# Interface mutations in a minibinder against methylated-DNA--[protein]-cysteine S-methyltransferase

The target is methylated-DNA--[protein]-cysteine S-methyltransferase from Planctomycetales.

Target sequence: MRQLELQQAVDDYFVTGILDWDLDRLDWQGISPFHRQVLLSCAKIPPGDTQTYGKLAATVGSPLAARAVGGAMANNRWPLVIPCHRVVGSNGKLTGYSGEGGVQTKRKLLDMERKLCKST

Starting binder sequence: SDDDESLSSIIKILRILFRIMFENQDDPDTMDSLESFLEKLSEAASDGDDSDDDDDVASVSSSPSAVSDDDIKFILAILRMLRMTLNYLFKN

All structures and binding outcomes here are computed predictions, and none comes from an assay.

## Binder helices 1 and 4

Trial 1 makes the mutation E23N in binder helix 1, where E23 has no stable contact with the target. The predicted hold on the target is neither tighter nor looser. N23 is equally unengaged, and a backbone hydrogen bond appearing between binder D70 and target K108 brings no evident benefit. The starting design remains the incumbent.

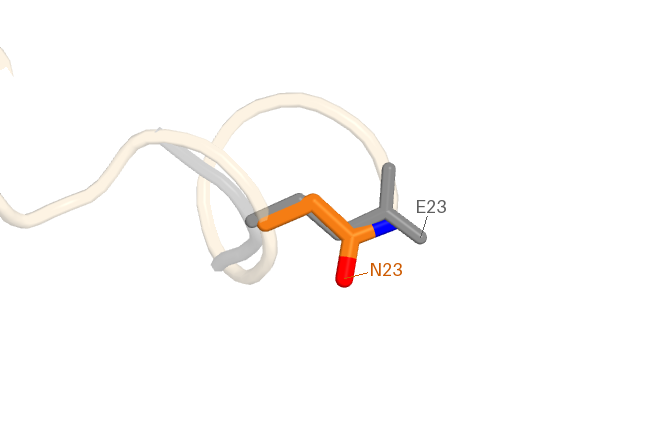
Binder mutation E23N, with no target residue near enough to draw; close-ups show the old side chain in gray, the new one in orange and target residues in blue. Here and below, any dashes link polar atoms that lie close in one sampled model; only those that persist from model to model count as bonds in the text.

Trial 2 tests F90L in helix 4, where F90 rests against target R2, Q3 and L6. Introducing it leaves predicted affinity unchanged. Leucine reaches the same residues, and binder L89 gains a backbone hydrogen bond to target R2, so an aromatic ring appears dispensable in this setting.

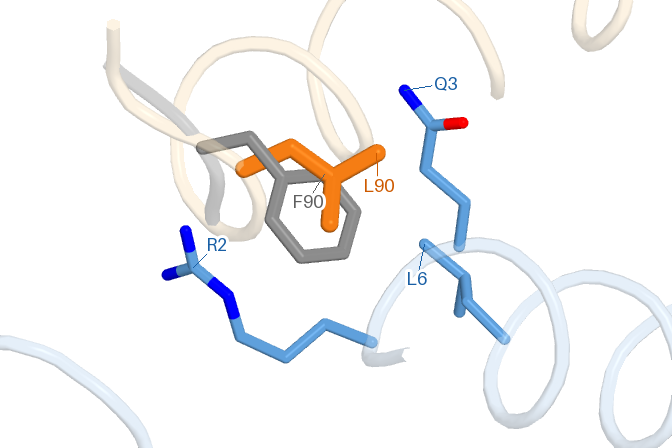
F90L with target R2, Q3 and L6.

Trial 3 pairs D71V and M84L in helix 4. Binder D71 forms a salt bridge with target K108, and M84 lies against target R77 and P79. The computed call is no difference. V71 has no lasting contact and L84 retains only P79, which suggests that neither the salt bridge nor the reach to R77 is essential.

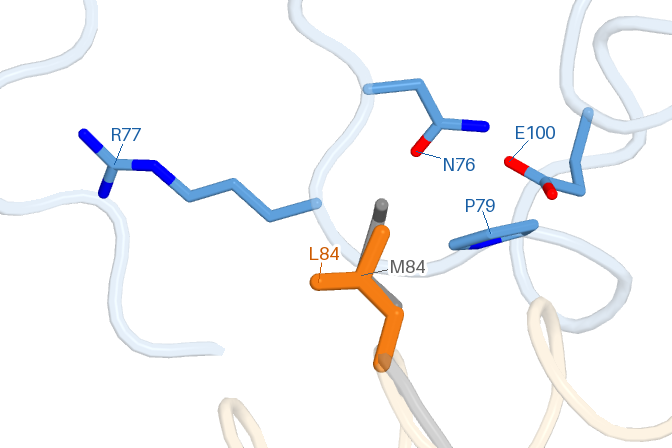
M84L with target N76, R77, P79 and E100.

## The binder's N-terminal loop, helix 1 and outlying positions

Trial 4 places L7F in the binder's N-terminal loop, where L7 touches target M112 and K115. The variant is predicted to bind no differently from the incumbent. The larger ring also reaches target L116, but added contact from a possibly mobile loop may count for little.

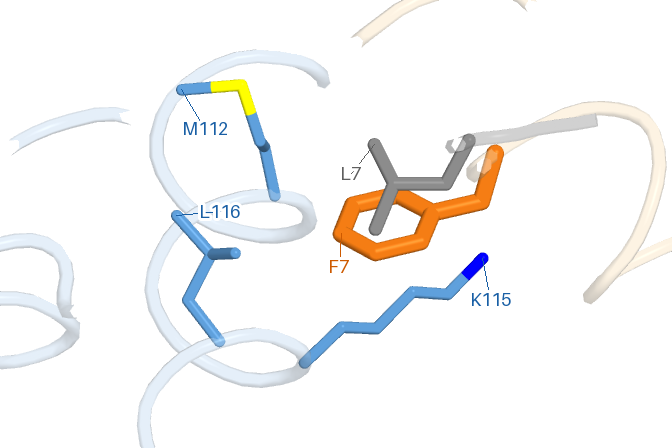
L7F with target M112, K115 and L116.

Trial 5 tests R19F in helix 1, where R19 only grazes target Q7. The mutation is neutral for predicted binding. F19 is just as peripheral and apparently finds no surface against which to bury its ring.

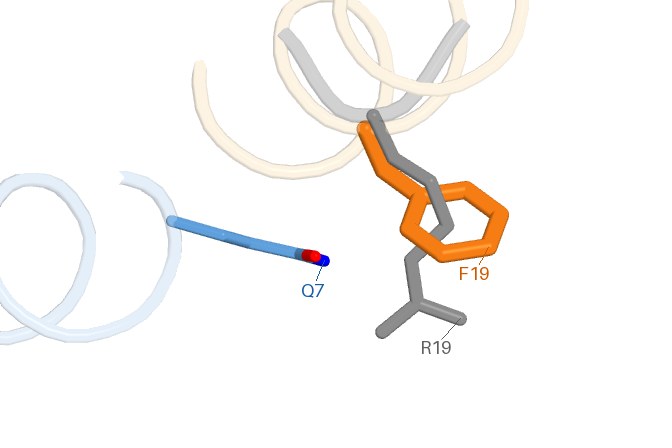
R19F with target Q7.

Trial 6 makes R15I in helix 1, replacing an arginine that pairs with target D11 and leans on target F14. The modelled grip neither tightens nor loosens. Isoleucine keeps the F14 contact but cannot form the salt bridge, while binder R19 settles against target Q7. The ion pair may be worth little, as is common near solvent.

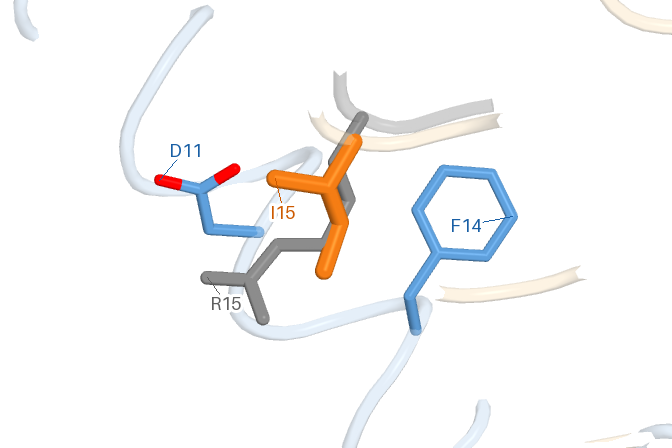
R15I with target D11 and F14.

Trial 7 combines S59E in helix 3 with F90L. Binder S59 has no persistent target contact, whereas F90 meets target R2, Q3 and L6. Together they leave predicted affinity where it was. E59 stays unengaged, and L90 keeps only R2. A backbone hydrogen bond from binder L89 to target R2 and a contact between binder N92 and target D27 may offset the lost packing.

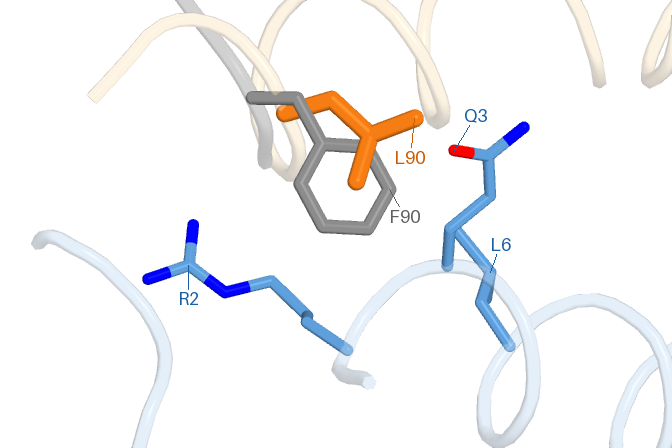
F90L with target R2, Q3 and L6.

Trial 8 tests D3S in the N-terminal loop, where binder D3 brushes target K115. The prediction again shows no difference. Serine hydrogen-bonds to K115, but such a bond near a chain end probably competes with water and adds little.

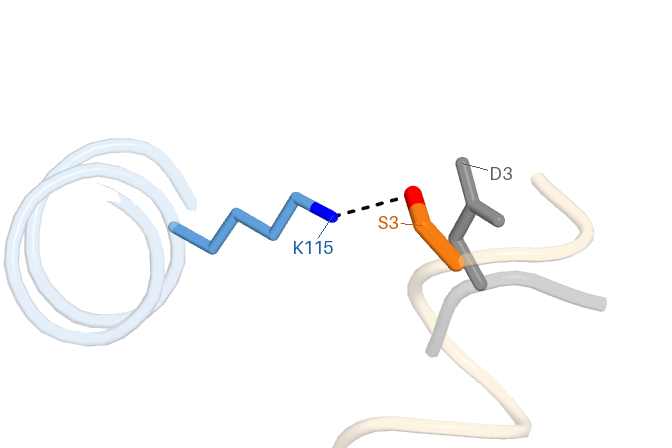
D3S with target K115.

Trial 9 makes R19I, again replacing the arginine that skims target Q7. This variant matches the incumbent in predicted binding. Like phenylalanine, isoleucine hardly reaches Q7, so hydrophobicity at this position seems to offer nothing.

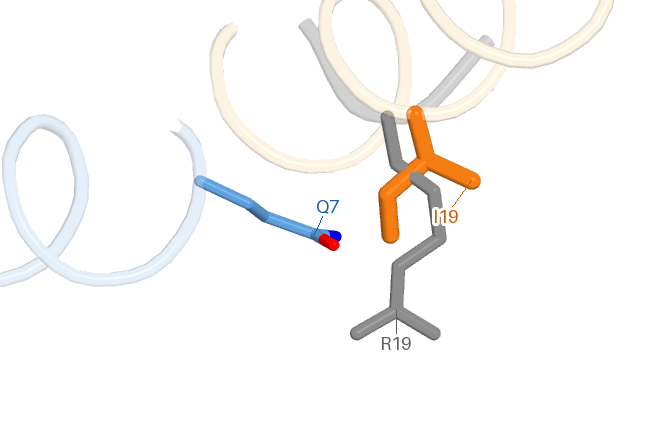
R19I with target Q7.

## Binder helix 4 against the target's loops

Trial 10 pairs D70Q and M81H in helix 4. Binder D70 lies just within reach of target K108, while M81 nestles among target P79, L80, E100 and L109. The pair is neutral for computed binding. Q70 remains marginal. H81 gives up L109 but adds target G99 and a hydrogen bond to target Y97, plausibly an even exchange of nonpolar for polar contact.

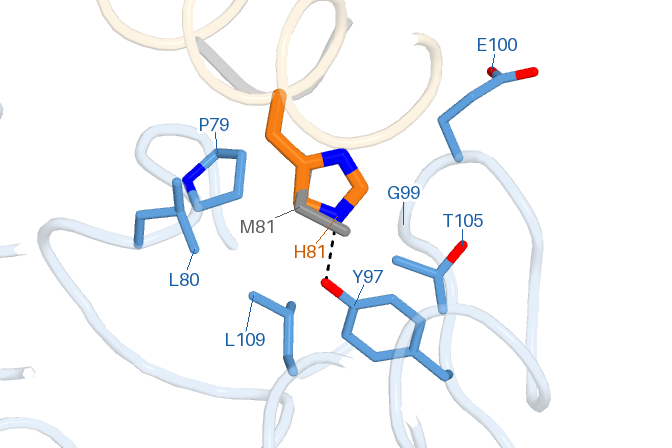
M81H with target P79, L80, Y97, G99, E100, T105 and L109.

Trial 11 combines L14M in helix 1 with M81W. Binder L14 sits against target F14, and M81 against target P79, L80, E100 and L109. The predicted hold stays about the same. M14 preserves its contact, and W81 adds target H85 and T105 to the methionine's partners. Helix 1 rearranges its contacts: binder F18 trades target Q7 and V10 for F14, binder F22 trades target Q3 for V10, and binder Q25 picks up Q3. The site around position 81 seems to accommodate bulk without clearly rewarding it.

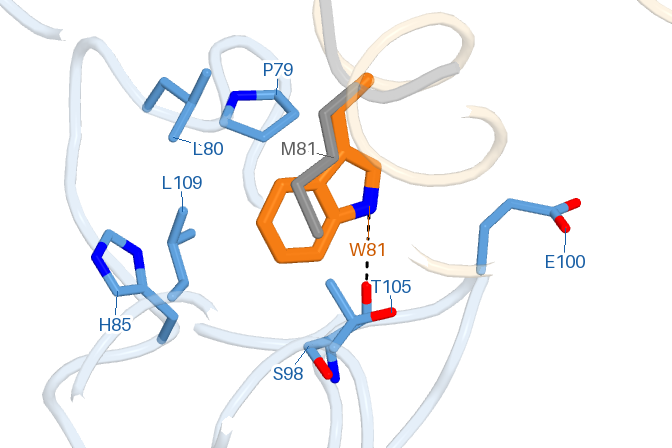
M81W with target P79, L80, H85, S98, E100, T105 and L109.

Trial 12 makes L89V in helix 4, where L89 meets target L6, W21 and W78. Predicted affinity is unaffected. The shorter valine loses both tryptophans, while binder T85 gains target V81. The contacts do not clearly explain why the loss is tolerated. The starting design is still the incumbent.

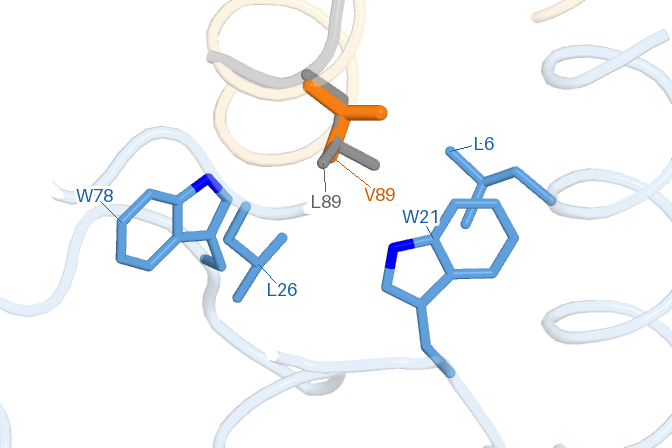
L89V with target L6, W21, L26 and W78.

## Around the target's N-terminal helix

Trial 13 tests F22I in helix 1, where F22 lies against target Q3 and L6. The computed call is better, and this variant becomes the incumbent. I22 contacts target Q3 and Q7, and binder F18 takes up L6. The smaller, branched side chain may let the two helices fit together more closely.

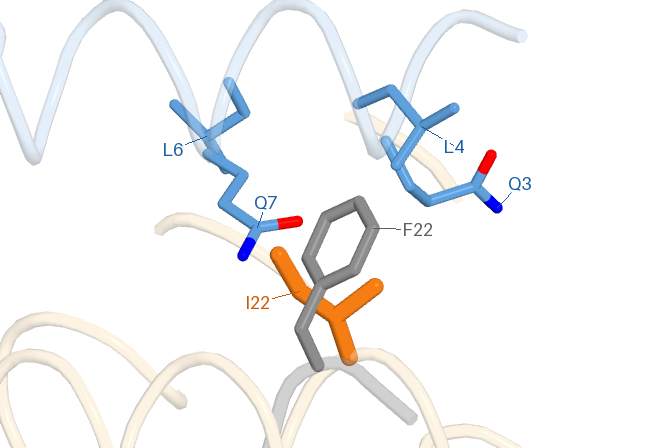
F22I with target Q3, L4, L6 and Q7.

Trial 14 adds L89I to the F22I design, replacing the leucine that touches target L6, W21 and W78. The variant is predicted to bind about as well as the incumbent and is not retained. I89 exchanges W78 for target L26, and binder Q25 takes over from I22 at target Q3. One hydrophobic contact seems simply to stand in for another.

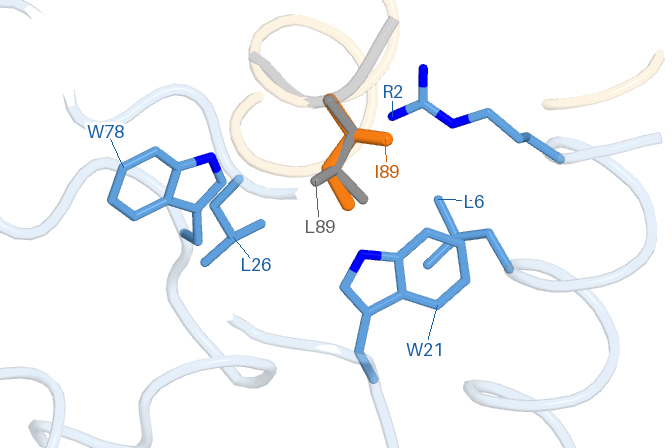
L89I with target R2, L6, W21, L26 and W78.

Trial 15 pairs I11E and R15K in helix 1. In the incumbent, binder I11 touches target F14 and M112, and R15 forms a salt bridge with target D11. The pair is an upgrade to predicted binding and is carried forward with F22I. E11 keeps only M112, while K15 lies against target D11 and F14 without the salt bridge. Binder L7 leaves target M112 and K115 for F14, and binder F18 leaves target L6 for F14 and L80. Regrouping around the target's F14 ring may explain the gain, but neither mutation is tested alone, so neither can take the credit.

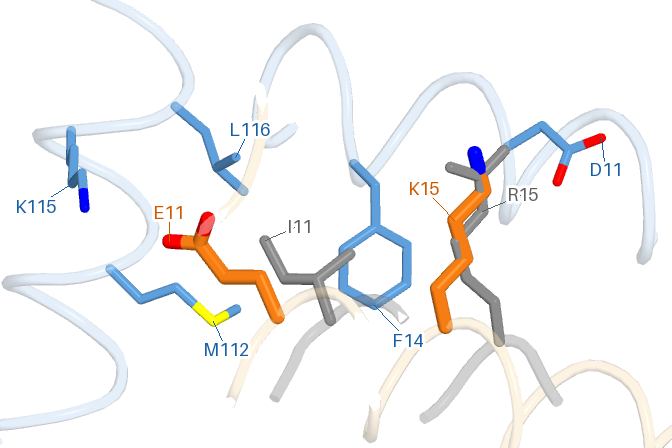
I11E and R15K with target D11, F14, M112, K115 and L116.

Trial 16 combines F90L with N92Q in the C-terminal loop. Binder F90 contacts target R2, Q3 and L6, and N92 has no stable partner. The predicted hold is looser, so the incumbent stands. L90 loses Q3, while Q92 reaches target D27. Binder L86 gains target L6, but binder L89 loses it, and binder L7 and Q25 lose target F14 and Q3, respectively. Because F90L is neutral in the starting design, the cost could come from N92Q, the combination or the altered background.

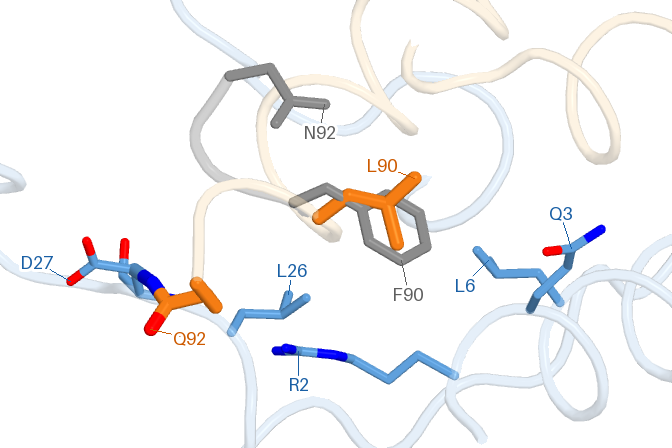
F90L and N92Q with target R2, Q3, L6, L26 and D27.

Trial 17 tests L89I in the current incumbent, where L89 touches target L6 and W21 and makes a backbone hydrogen bond to target R2. Introducing it leaves expected affinity unchanged, and it is not kept. I89 preserves the hydrogen bond and W21 but swaps L6 for target L26, while binder E23 gains a backbone hydrogen bond to target Q3. This patch again appears to accept different aliphatic shapes.

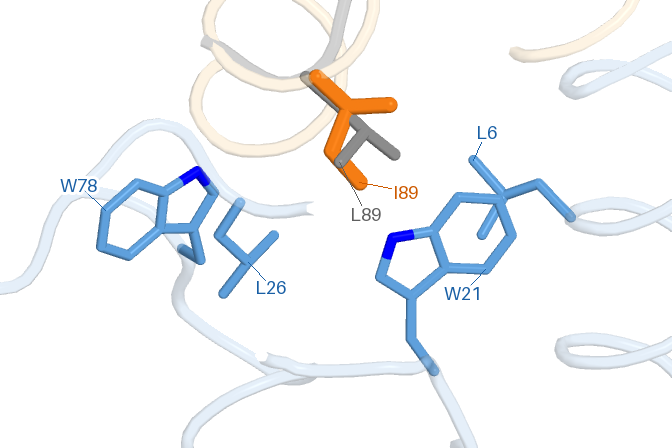
L89I with target L6, W21, L26 and W78.

## The resulting interface

The best design is that of trial 15, carrying I11E, R15K and F22I. It is predicted to bind far better than the starting design, and its interface is modelled with confidence.

Final binder sequence: SDDDESLSSIEKILKILFRIMIENQDDPDTMDSLESFLEKLSEAASDGDDSDDDDDVASVSSSPSAVSDDDIKFILAILRMLRMTLNYLFKN

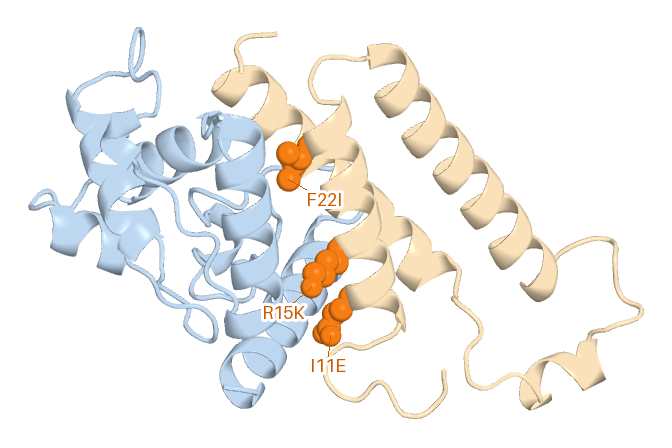
The whole final complex, with the target in pale blue, the binder in pale orange and side chains that differ from the start as orange spheres.

The predictions favor a largely hydrophobic interface carried by binder helices 1 and 4. Binder L7, L14, K15 and F18 gather around target F14, with F18 also reaching target V10 and L80. At position 22, isoleucine is favored over phenylalanine, and in the final model it lies along target Q3, L6, Q7 and V10. Glutamate at 11 and lysine at 15 are supported only as a pair. Binder R19 forms a salt bridge with target D11 in this model, although arginine there is dispensable in the starting design.

On helix 4, binder F74 and I78 supply nonpolar contact with target L109, and F74 also reaches M112. Binder M81, M84, T85 and Y88 line the target's loop from R77 to L80, with T85 hydrogen-bonding to the backbone of P79. Binder L89 and F90 cover target L6. Positions 18, 74, 78, 85 and 88 are never varied, so the case for their side chains rests on contacts alone. Position 81 tolerates histidine or tryptophan in the pairs tested, and position 89 accepts leucine, isoleucine or valine.

The combination to avoid in the final design is F90L with N92Q. Extra bulk at 7, hydrophobic residues at 19 and a new hydrogen bond at 3 bring no predicted benefit. The predicted gains come from mutations in helix 1, where it meets the target's helix from Q3 to F14.